Nanobody design against a Veillonella eL8/eL30/eS12/Gadd45 domain protein

The starting design is a 123-residue nanobody that sits against a helix and adjoining loops of its target, a ribosomal protein eL8/eL30/eS12/Gadd45 domain-containing protein from Veillonella. Nothing here has been assayed, and every structure and effect on binding is a model's prediction. Numbering runs sequentially along each chain and follows no antibody scheme.

Target sequence: MEIEVLTSAKKTIGAKQTSKAIMRGEVQMVFVANNSDDRVVLPILELCEKHAVPVNQEHSMEELGKAGKIKVKAAAIGVLR

Starting design: QVQLVETGGGLVQAGGSLRLSCVASGGVDSSYSMGWFRQAPGKERDFVAGIGGLSGRLYYQDSVKGRFTISRDNAKNTVYLQMNSLKPEDTAVYYCKAAEMSRRRRSSPEAVWGRGTLVTVSS

The predicted pose of the binder on its target:
């Protein structure tokens, strides 16, 4: 799934919101920034492994912020079902 | 592509045991996270147990710890759920789920679900 889907997709922005959605089974897949602090992203990656949720980690926080049409950088974006 | 088939469901008395199997086909390997979810009538589909694809870690919902054991035979692309000390509240349709844990793929595949197998635990 390519980053361009974030323009129109239902989504969560940021690590906290995305993690909660994963635990609720609401997430189709997750974009995780490749340049974020490990303390922020490793818990998300573990949740994705636990819940068998696909992950894309090809993009920077800045790229994810732009793709998600937000004014700030994002460590993670969840694509909702 | 990837397909999942669950077997092993059935009717069992409380305190009994069942072993579920999930056979994967279509290119599954050890990089896939695989696990079991269940859905009781009128409830949402809940996580039960899983095996992390990259980590190999085993995960269990608190309510099944000590009673259920997940395992994987990579040569057969099969994931098992051994369910012991079954209770009526374990009654549900059990679904297998698999997803490739992409490290740096051009596109992320979607997760795959099996059709489910019914487990009924009578009192």
């Amino acid at each position: 799934m390519e980053i361009e889907v974030l323009t129109s997709a239902k989504k969560t922005i940021g690590a906290k919101q995305t993690s909660k959605a994963i635990m609720r089974g609401e997430v189709q897949m997750v974009f995780v920034a490749n340049n974020s602090d490990d303390r922020v992203v490793l818990p998300i990656l573990e949740l994705c492994e636990k819940h068998a949720v696909p992950v894309n980690q090809e993009h920077s926080m800045e790229e994810l912020g732009k793709a998600g049409k937000i004014k700030v950088k994002a460590a993670a974006i969840g694509v909702l079902r | 592509q990837v397909q999942l088939v669950e077997t092993g469901g059935g009717l069992v008395q409380a305190g009994g045991s069942l072993r579920l199997s999930c056979v994967a086909s279509g290119g599954v390997d050890s990089s896939y996270s695989m696990g079991w979810f269940r859905q009781a009538p009128g409830k949402e589909r809940d996580f039960v147990a899983g095996i992390g694809g990259l980590s190999g870690r085993l995960y269990y919902q608190d309510s099944v710890k000590g009673r259920f054991t997940i395992s994987r035979d990579n040569a057969k692309n099969t994931v098992y759920l051994q369910m012991n000390s079954l209770k009526p509240e374990d009654t549900a349709v059990y679904y297998c789920k698999a997803a490739e844990m992409s490290r740096r793929r051009r596109s992320s595949p979607e997760a795959v679900w099996g059709r489910g197998t019914l487990v009924t635990v009578s009192s």

The binder's Ser33 (CDR1), Leu54 and Ser55 (CDR2) hydrogen bond to Glu49 on the target helix. Binder Arg57 forms a salt bridge with target Glu46, and framework residues Phe37 and Phe47 rest against target His51. CDR3 covers the helix end and following loop and reaches the target's N-terminus. Each design makes substitutions in the baseline, the best binder up to that point.

With S33E, Y59F and A98P, predicted recognition of the target deteriorates sharply, and the baseline stays. The design cannot be placed reliably. Binder Ser33 originally bonds to the backbone of target Glu49, so a glutamate there may be repelled, though the lost hydroxyl in CDR2 or the proline in CDR3 could also matter.

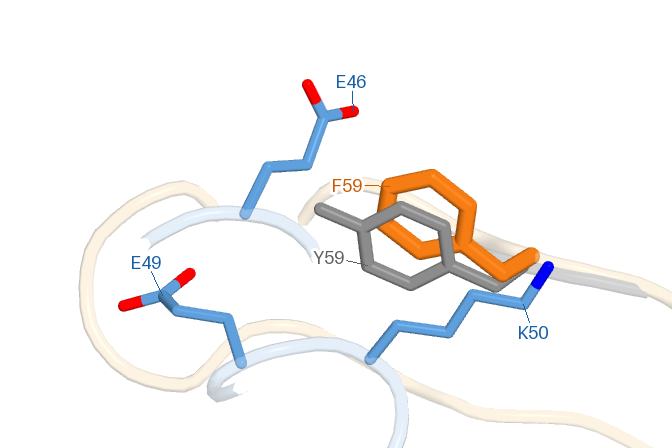
Y59F beside target Glu46, Glu49 and Lys50, with the old side chain gray, the new one orange and target residues blue. The close-ups each come from a single predicted structure, whose polar contacts are dashed; some don't hold up in repeat predictions, and the text doesn't count them.

S55T, R106K and S108T merit a look because they improve predicted binding. In CDR2, Thr55 keeps serine's hydrogen bonds to target Glu49 and also leans against it. In CDR3, Lys106 settles against target Glu58, while Thr108 keeps the backbone bond to target Met1, adds contact with Met29 and Pro54, and bonds to Asn56. Threonine's extra methyl plausibly improves the fit, although no substitution is isolated. All three enter the baseline.

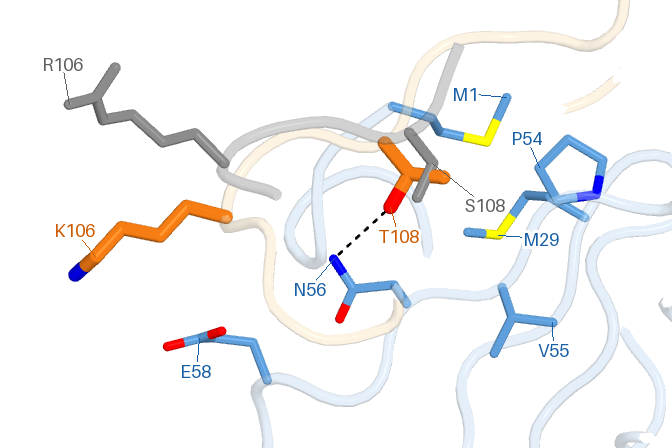
S108T and R106K with target Met1, Met29, Pro54, Asn56 and Glu58.

K97L and R103G in CDR3: predicted binding is far down on the baseline, and neither is kept. Leucine cannot replace the hydrogen bonds from Lys97 to the backbone of target His51 and Ala52, at the helix end. Gly103 gives up arginine's hold on target Leu45 and Gln57, bonding to the Met1 and Val55 backbone as the binder shifts.

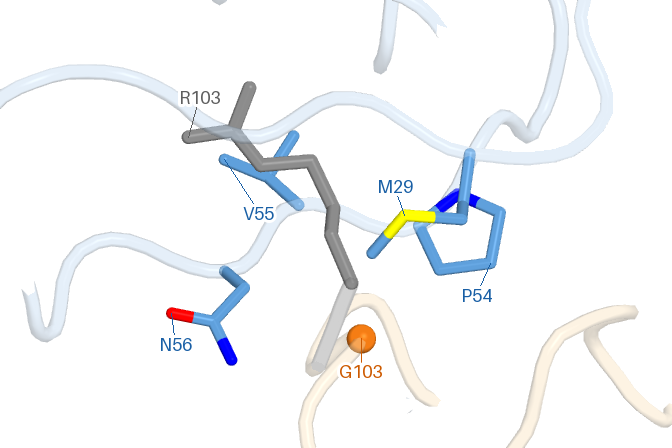
R103G with target Met29, Pro54, Val55 and Asn56.

Y59E and R103G make for a much worse predicted binder and are dropped. Binder Glu59 gains a salt bridge to target Lys50 and a hydrogen bond to His51, but loses tyrosine's contacts with target Glu46 and Glu49. Binder Gly103 only grazes target Gln57. The new charge pair apparently cannot offset the combined losses.

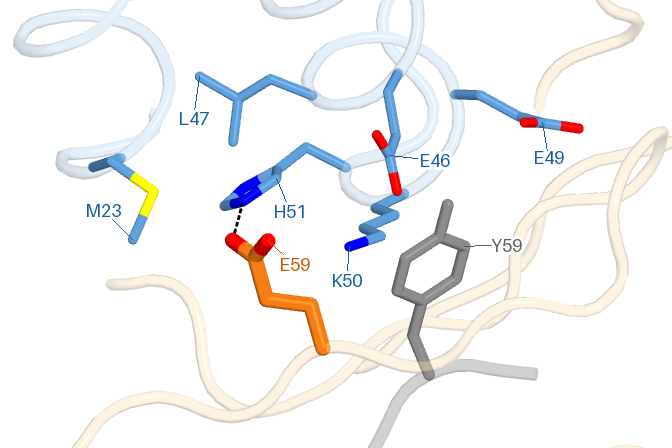
Y59E with target Glu46, Glu49, Lys50 and His51.

Should A99V, R103K and A111L be made in CDR3, recognition is expected to deteriorate greatly, so the baseline stands. No dependable binding arrangement emerges. Both alanines lie against target Pro54, where larger side chains may not fit, and lysine may not reproduce arginine's contacts with target Leu45 and Gln57.

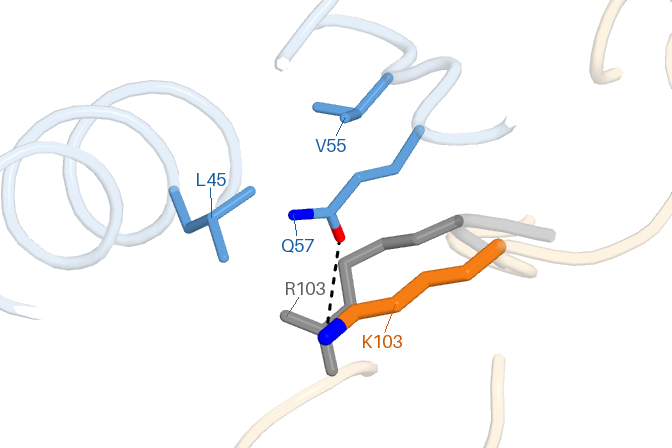
R103K with target Leu45, Val55 and Gln57.

A99G is of interest because it leaves predicted binding about level. Without its methyl, this CDR3 residue hardly reaches target Ala52 and Pro54, while binder Met101 picks up contact with Ala52. The methyl seems dispensable, but the baseline retains alanine.

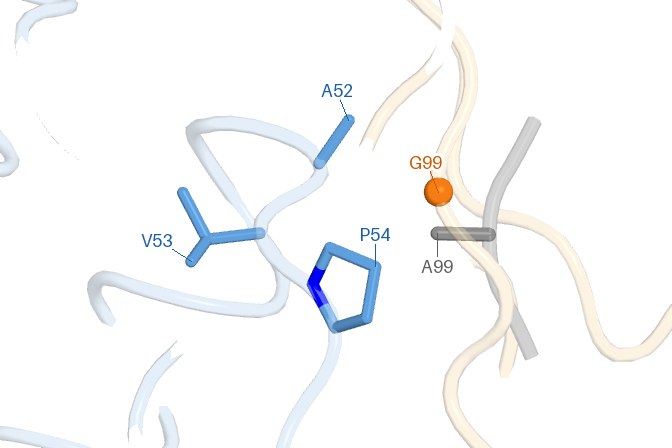
A99G with target Ala52, Val53 and Pro54.

G53R and E110S on the binder: computed binding falls far below the baseline, and both are discarded. The design has no trustworthy placement. In CDR2, the Gly53 backbone normally bonds to target Glu49, and arginine may distort that close approach. Binder Glu110 only skims target Gln28 and Pro54, but its part cannot be separated.

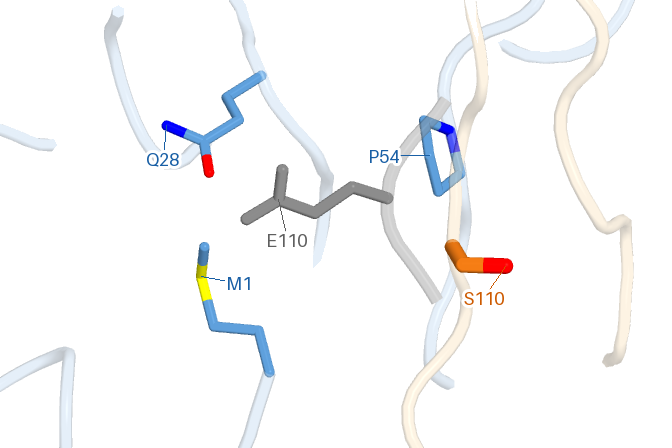
E110S with target Met1, Gln28 and Pro54.

Against the target, S107N makes for a better predicted binder and joins the baseline. Serine at this CDR3 position scarcely reaches the target's N-terminus, whereas asparagine bonds to the Met1 backbone and lies against Glu2. The longer polar side chain appears to bridge the gap, outweighing the contact lost between binder Thr108 and target Pro54.

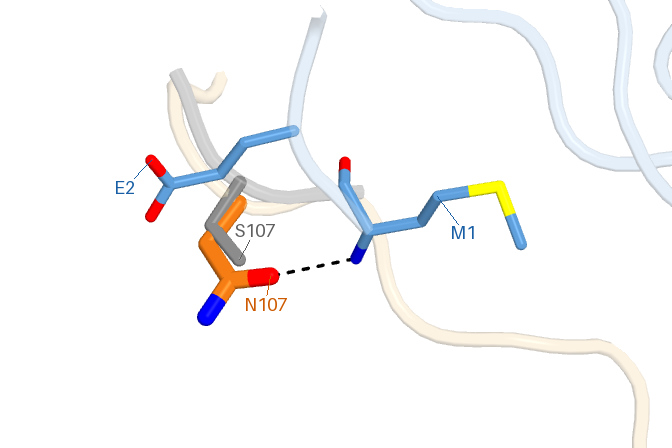
S107N with target Met1 and Glu2.

If T55H and K97H are made, modelled recognition deteriorates severely, and neither carries forward. The binder's position becomes uncertain. Histidine is shorter than lysine and mostly neutral, so at 97 it may miss the backbone of target His51 and Ala52. At 55 it may disturb the bonds to target Glu49.

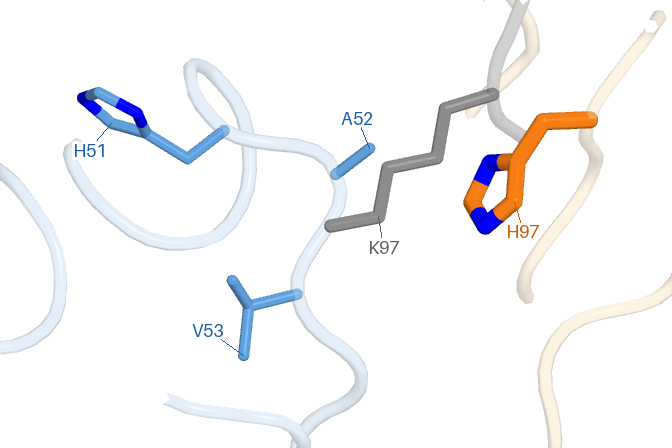
K97H with target His51, Ala52 and Val53.

Y59H and R105Q deserve a look because they greatly impair predicted binding, leaving the baseline as it is. No reliable complex is available to explain this. Histidine may fall short of the bond from binder Tyr59 to target Glu49. Binder Arg105 bonds to target Asn56 through its backbone, which glutamine could in principle preserve.

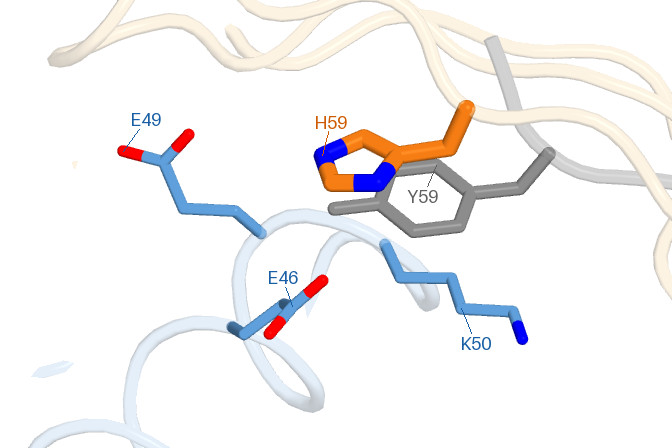
Y59H with target Glu46, Glu49 and Lys50.

R103Q in CDR3: predicted binding is down against the baseline, so arginine stays. Arg103 stretches across target Leu45, Val55 and Gln57 and hydrogen bonds to Gln57, while glutamine merely rests against Gln57. CDR2 also loses contacts with the helix. This lone substitution suggests that arginine's reach and hydrogen bonding both serve the interface.

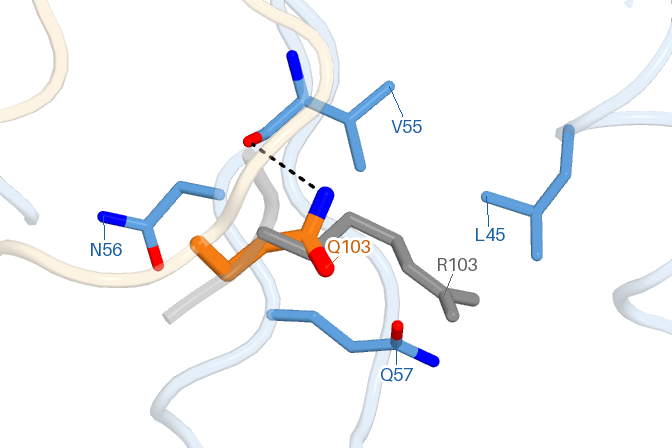
R103Q with target Leu45, Val55, Asn56 and Gln57.

Y59K and K97D make for a far worse binder in the prediction and are set aside. The design finds no convincing orientation. Lys59 replaces an aromatic ring with a positive charge near target Lys50, and Asp97 brings a negative charge toward the backbone carbonyls at the target's helix end. Either could be unfavorable.

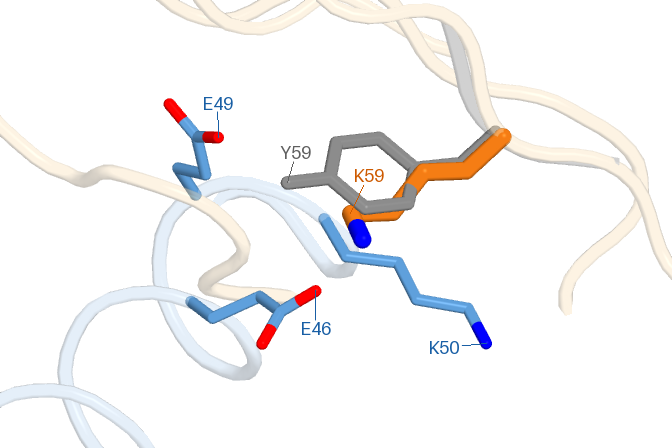
Y59K with target Glu46, Glu49 and Lys50.

With G50T, G52M and R104F, expected recognition deteriorates steeply, and the baseline holds. Binder Met52 meets target Glu49, but the nanobody moves, and its Ser33 and Gly53 lose their bonds to that residue. Phe104 in CDR3 finds no lasting partner. Added bulk at the CDR2 glycines may push the binder out of position.

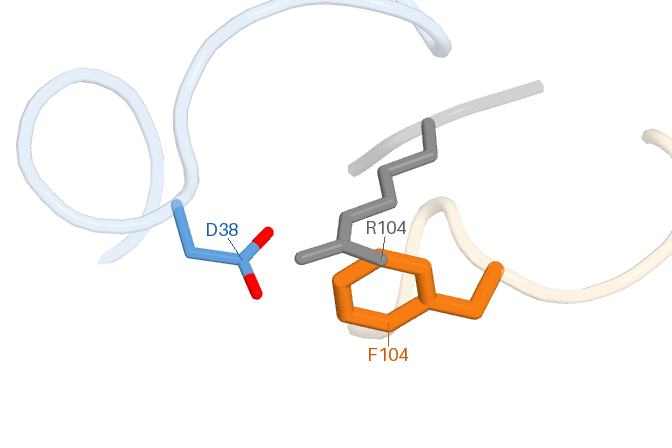
R104F with target Asp38.

Y59L and S102G are worth noting because they badly impair modelled binding, and neither is retained. The geometry of the complex is unresolved. Leucine lacks the ring and hydroxyl that tyrosine presents to the target helix, while glycine may loosen CDR3 where Ser102 brushes target Val55.

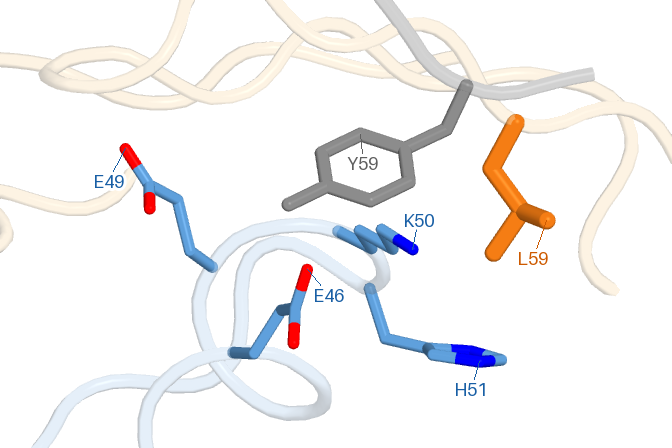
Y59L with target Glu46, Glu49, Lys50 and His51.

G50D in CDR2: predicted binding drops far below the baseline, so glycine remains. Aspartate touches target Lys50 without forming a salt bridge. Binder Phe47 loses target His51, and binder Asn107 loses its bond to target Met1. There is probably little room for a side chain here, even with an opposite charge nearby.

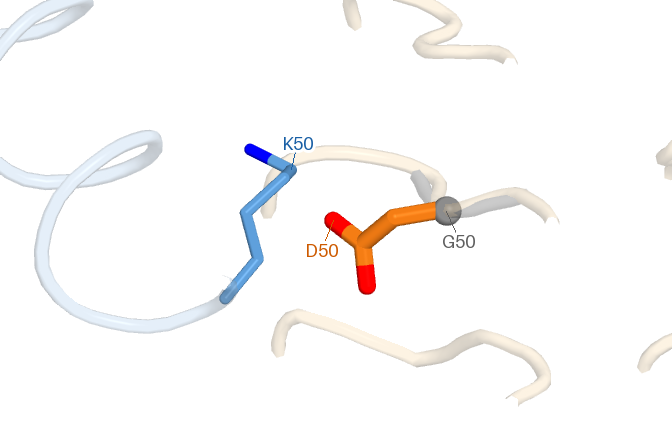
G50D with target Lys50.

T55Q makes for a much worse predicted binder and is not kept. In CDR2, glutamine loses threonine's hydrogen bonds to target Glu49 and holds no consistent contact, while binder Leu54 parts from target Leu45. A flexible polar side chain seems poorly suited to this face of the helix.

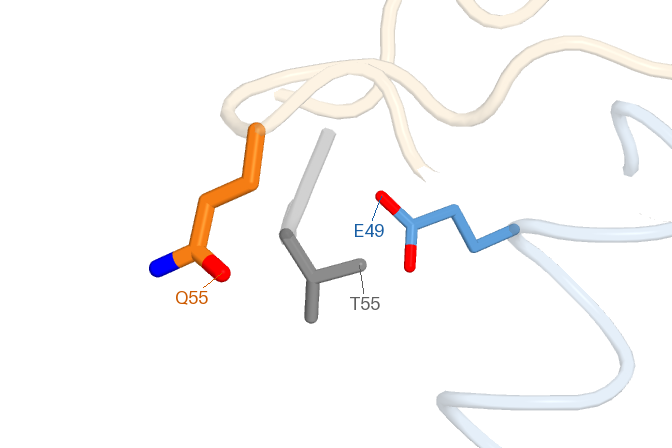
T55Q with target Glu49.

Should T55Y and S102N be made, recognition is predicted to improve, and both enter the baseline. Binder Tyr55 gives up threonine's side-chain bond to target Glu49 but keeps the backbone bond and lies along target Leu42, Leu45, Glu46 and Glu49. Binder Asn102, like serine, only brushes target Val55. The ring's cover of the leucines is the likelier cause, though the substitutions are not tested separately.

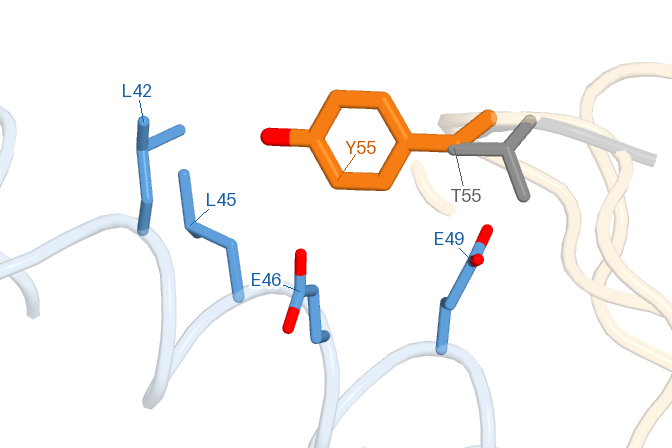
T55Y with target Leu42, Leu45, Glu46 and Glu49.

S33G, L54W and P109A merit attention because they severely impair computed binding, and all are dropped. No credible placement results. Gly33 removes a side chain that bonds to target Glu49, Trp54 may crowd target Leu45, and Ala109 may make CDR3 less rigid.

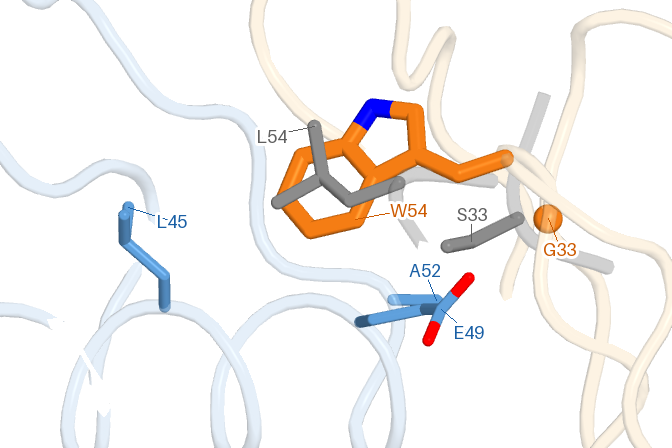
L54W and S33G with target Leu45, Glu49 and Ala52.

G52D and N102R on the binder: predicted binding is far down, and the baseline is unchanged. Both original residues touch the target only lightly, and the design cannot be positioned with confidence, so contacts do not settle the cause. Repulsion between binder Asp52 and target Glu49 is one possibility.

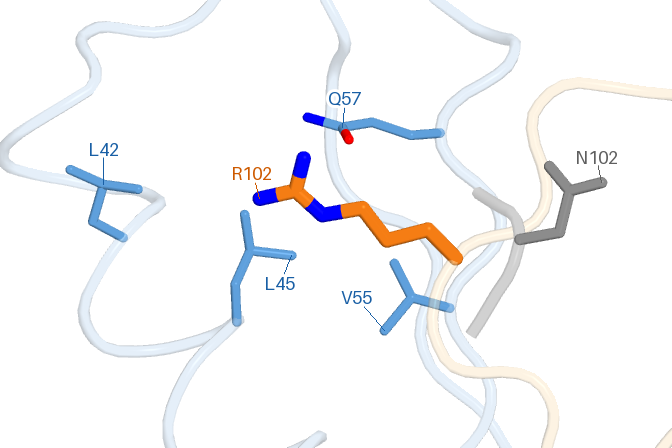
N102R with target Leu42, Leu45, Val55 and Gln57.

The best design overall carries S55Y, S102N, R106K, S107N and S108T relative to the start. It is predicted to bind far better than the starting nanobody, and its interface is modelled with confidence.

Final design: QVQLVETGGGLVQAGGSLRLSCVASGGVDSSYSMGWFRQAPGKERDFVAGIGGLYGRLYYQDSVKGRFTISRDNAKNTVYLQMNSLKPEDTAVYYCKAAEMNRRRKNTPEAVWGRGTLVTVSS

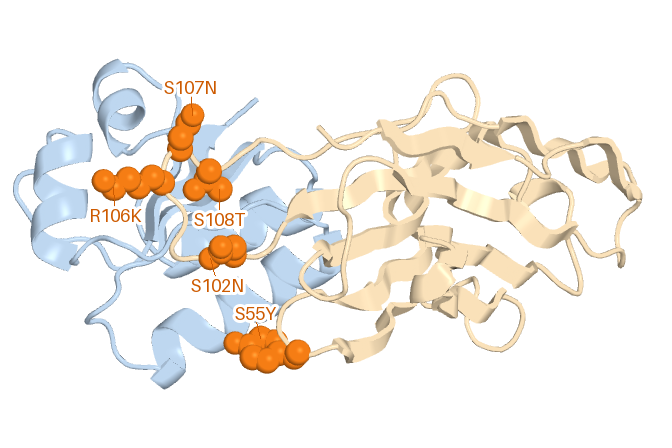
The whole final complex, with the target pale blue, the binder pale orange and side chains that differ from the start as orange spheres.

The predictions favor a binder that surrounds target Glu49 with hydrogen bonds, from its Ser33, Tyr59 and the backbone of positions 53 to 55. Along the same helix they favor tyrosine at binder position 55 over target Leu42 and Leu45, with binder Arg57 paired to target Glu46 and the framework phenylalanines against target His51. In CDR3 they favor lysine at 97 for the helix end, arginine at 103 for target Gln57, small residues at 99 and 111 beside target Pro54, and the compact polar Asn107 and Thr108 at the target's N-terminus.

The clearest things to avoid are aspartate at binder position 50 and glutamine at 55 or 103, each of which weakens predicted binding on its own. Enlarging binder Gly52 or Gly53, or replacing its Ser33, Tyr59 or Lys97, also looks unfavorable, though that evidence comes only from designs with several substitutions.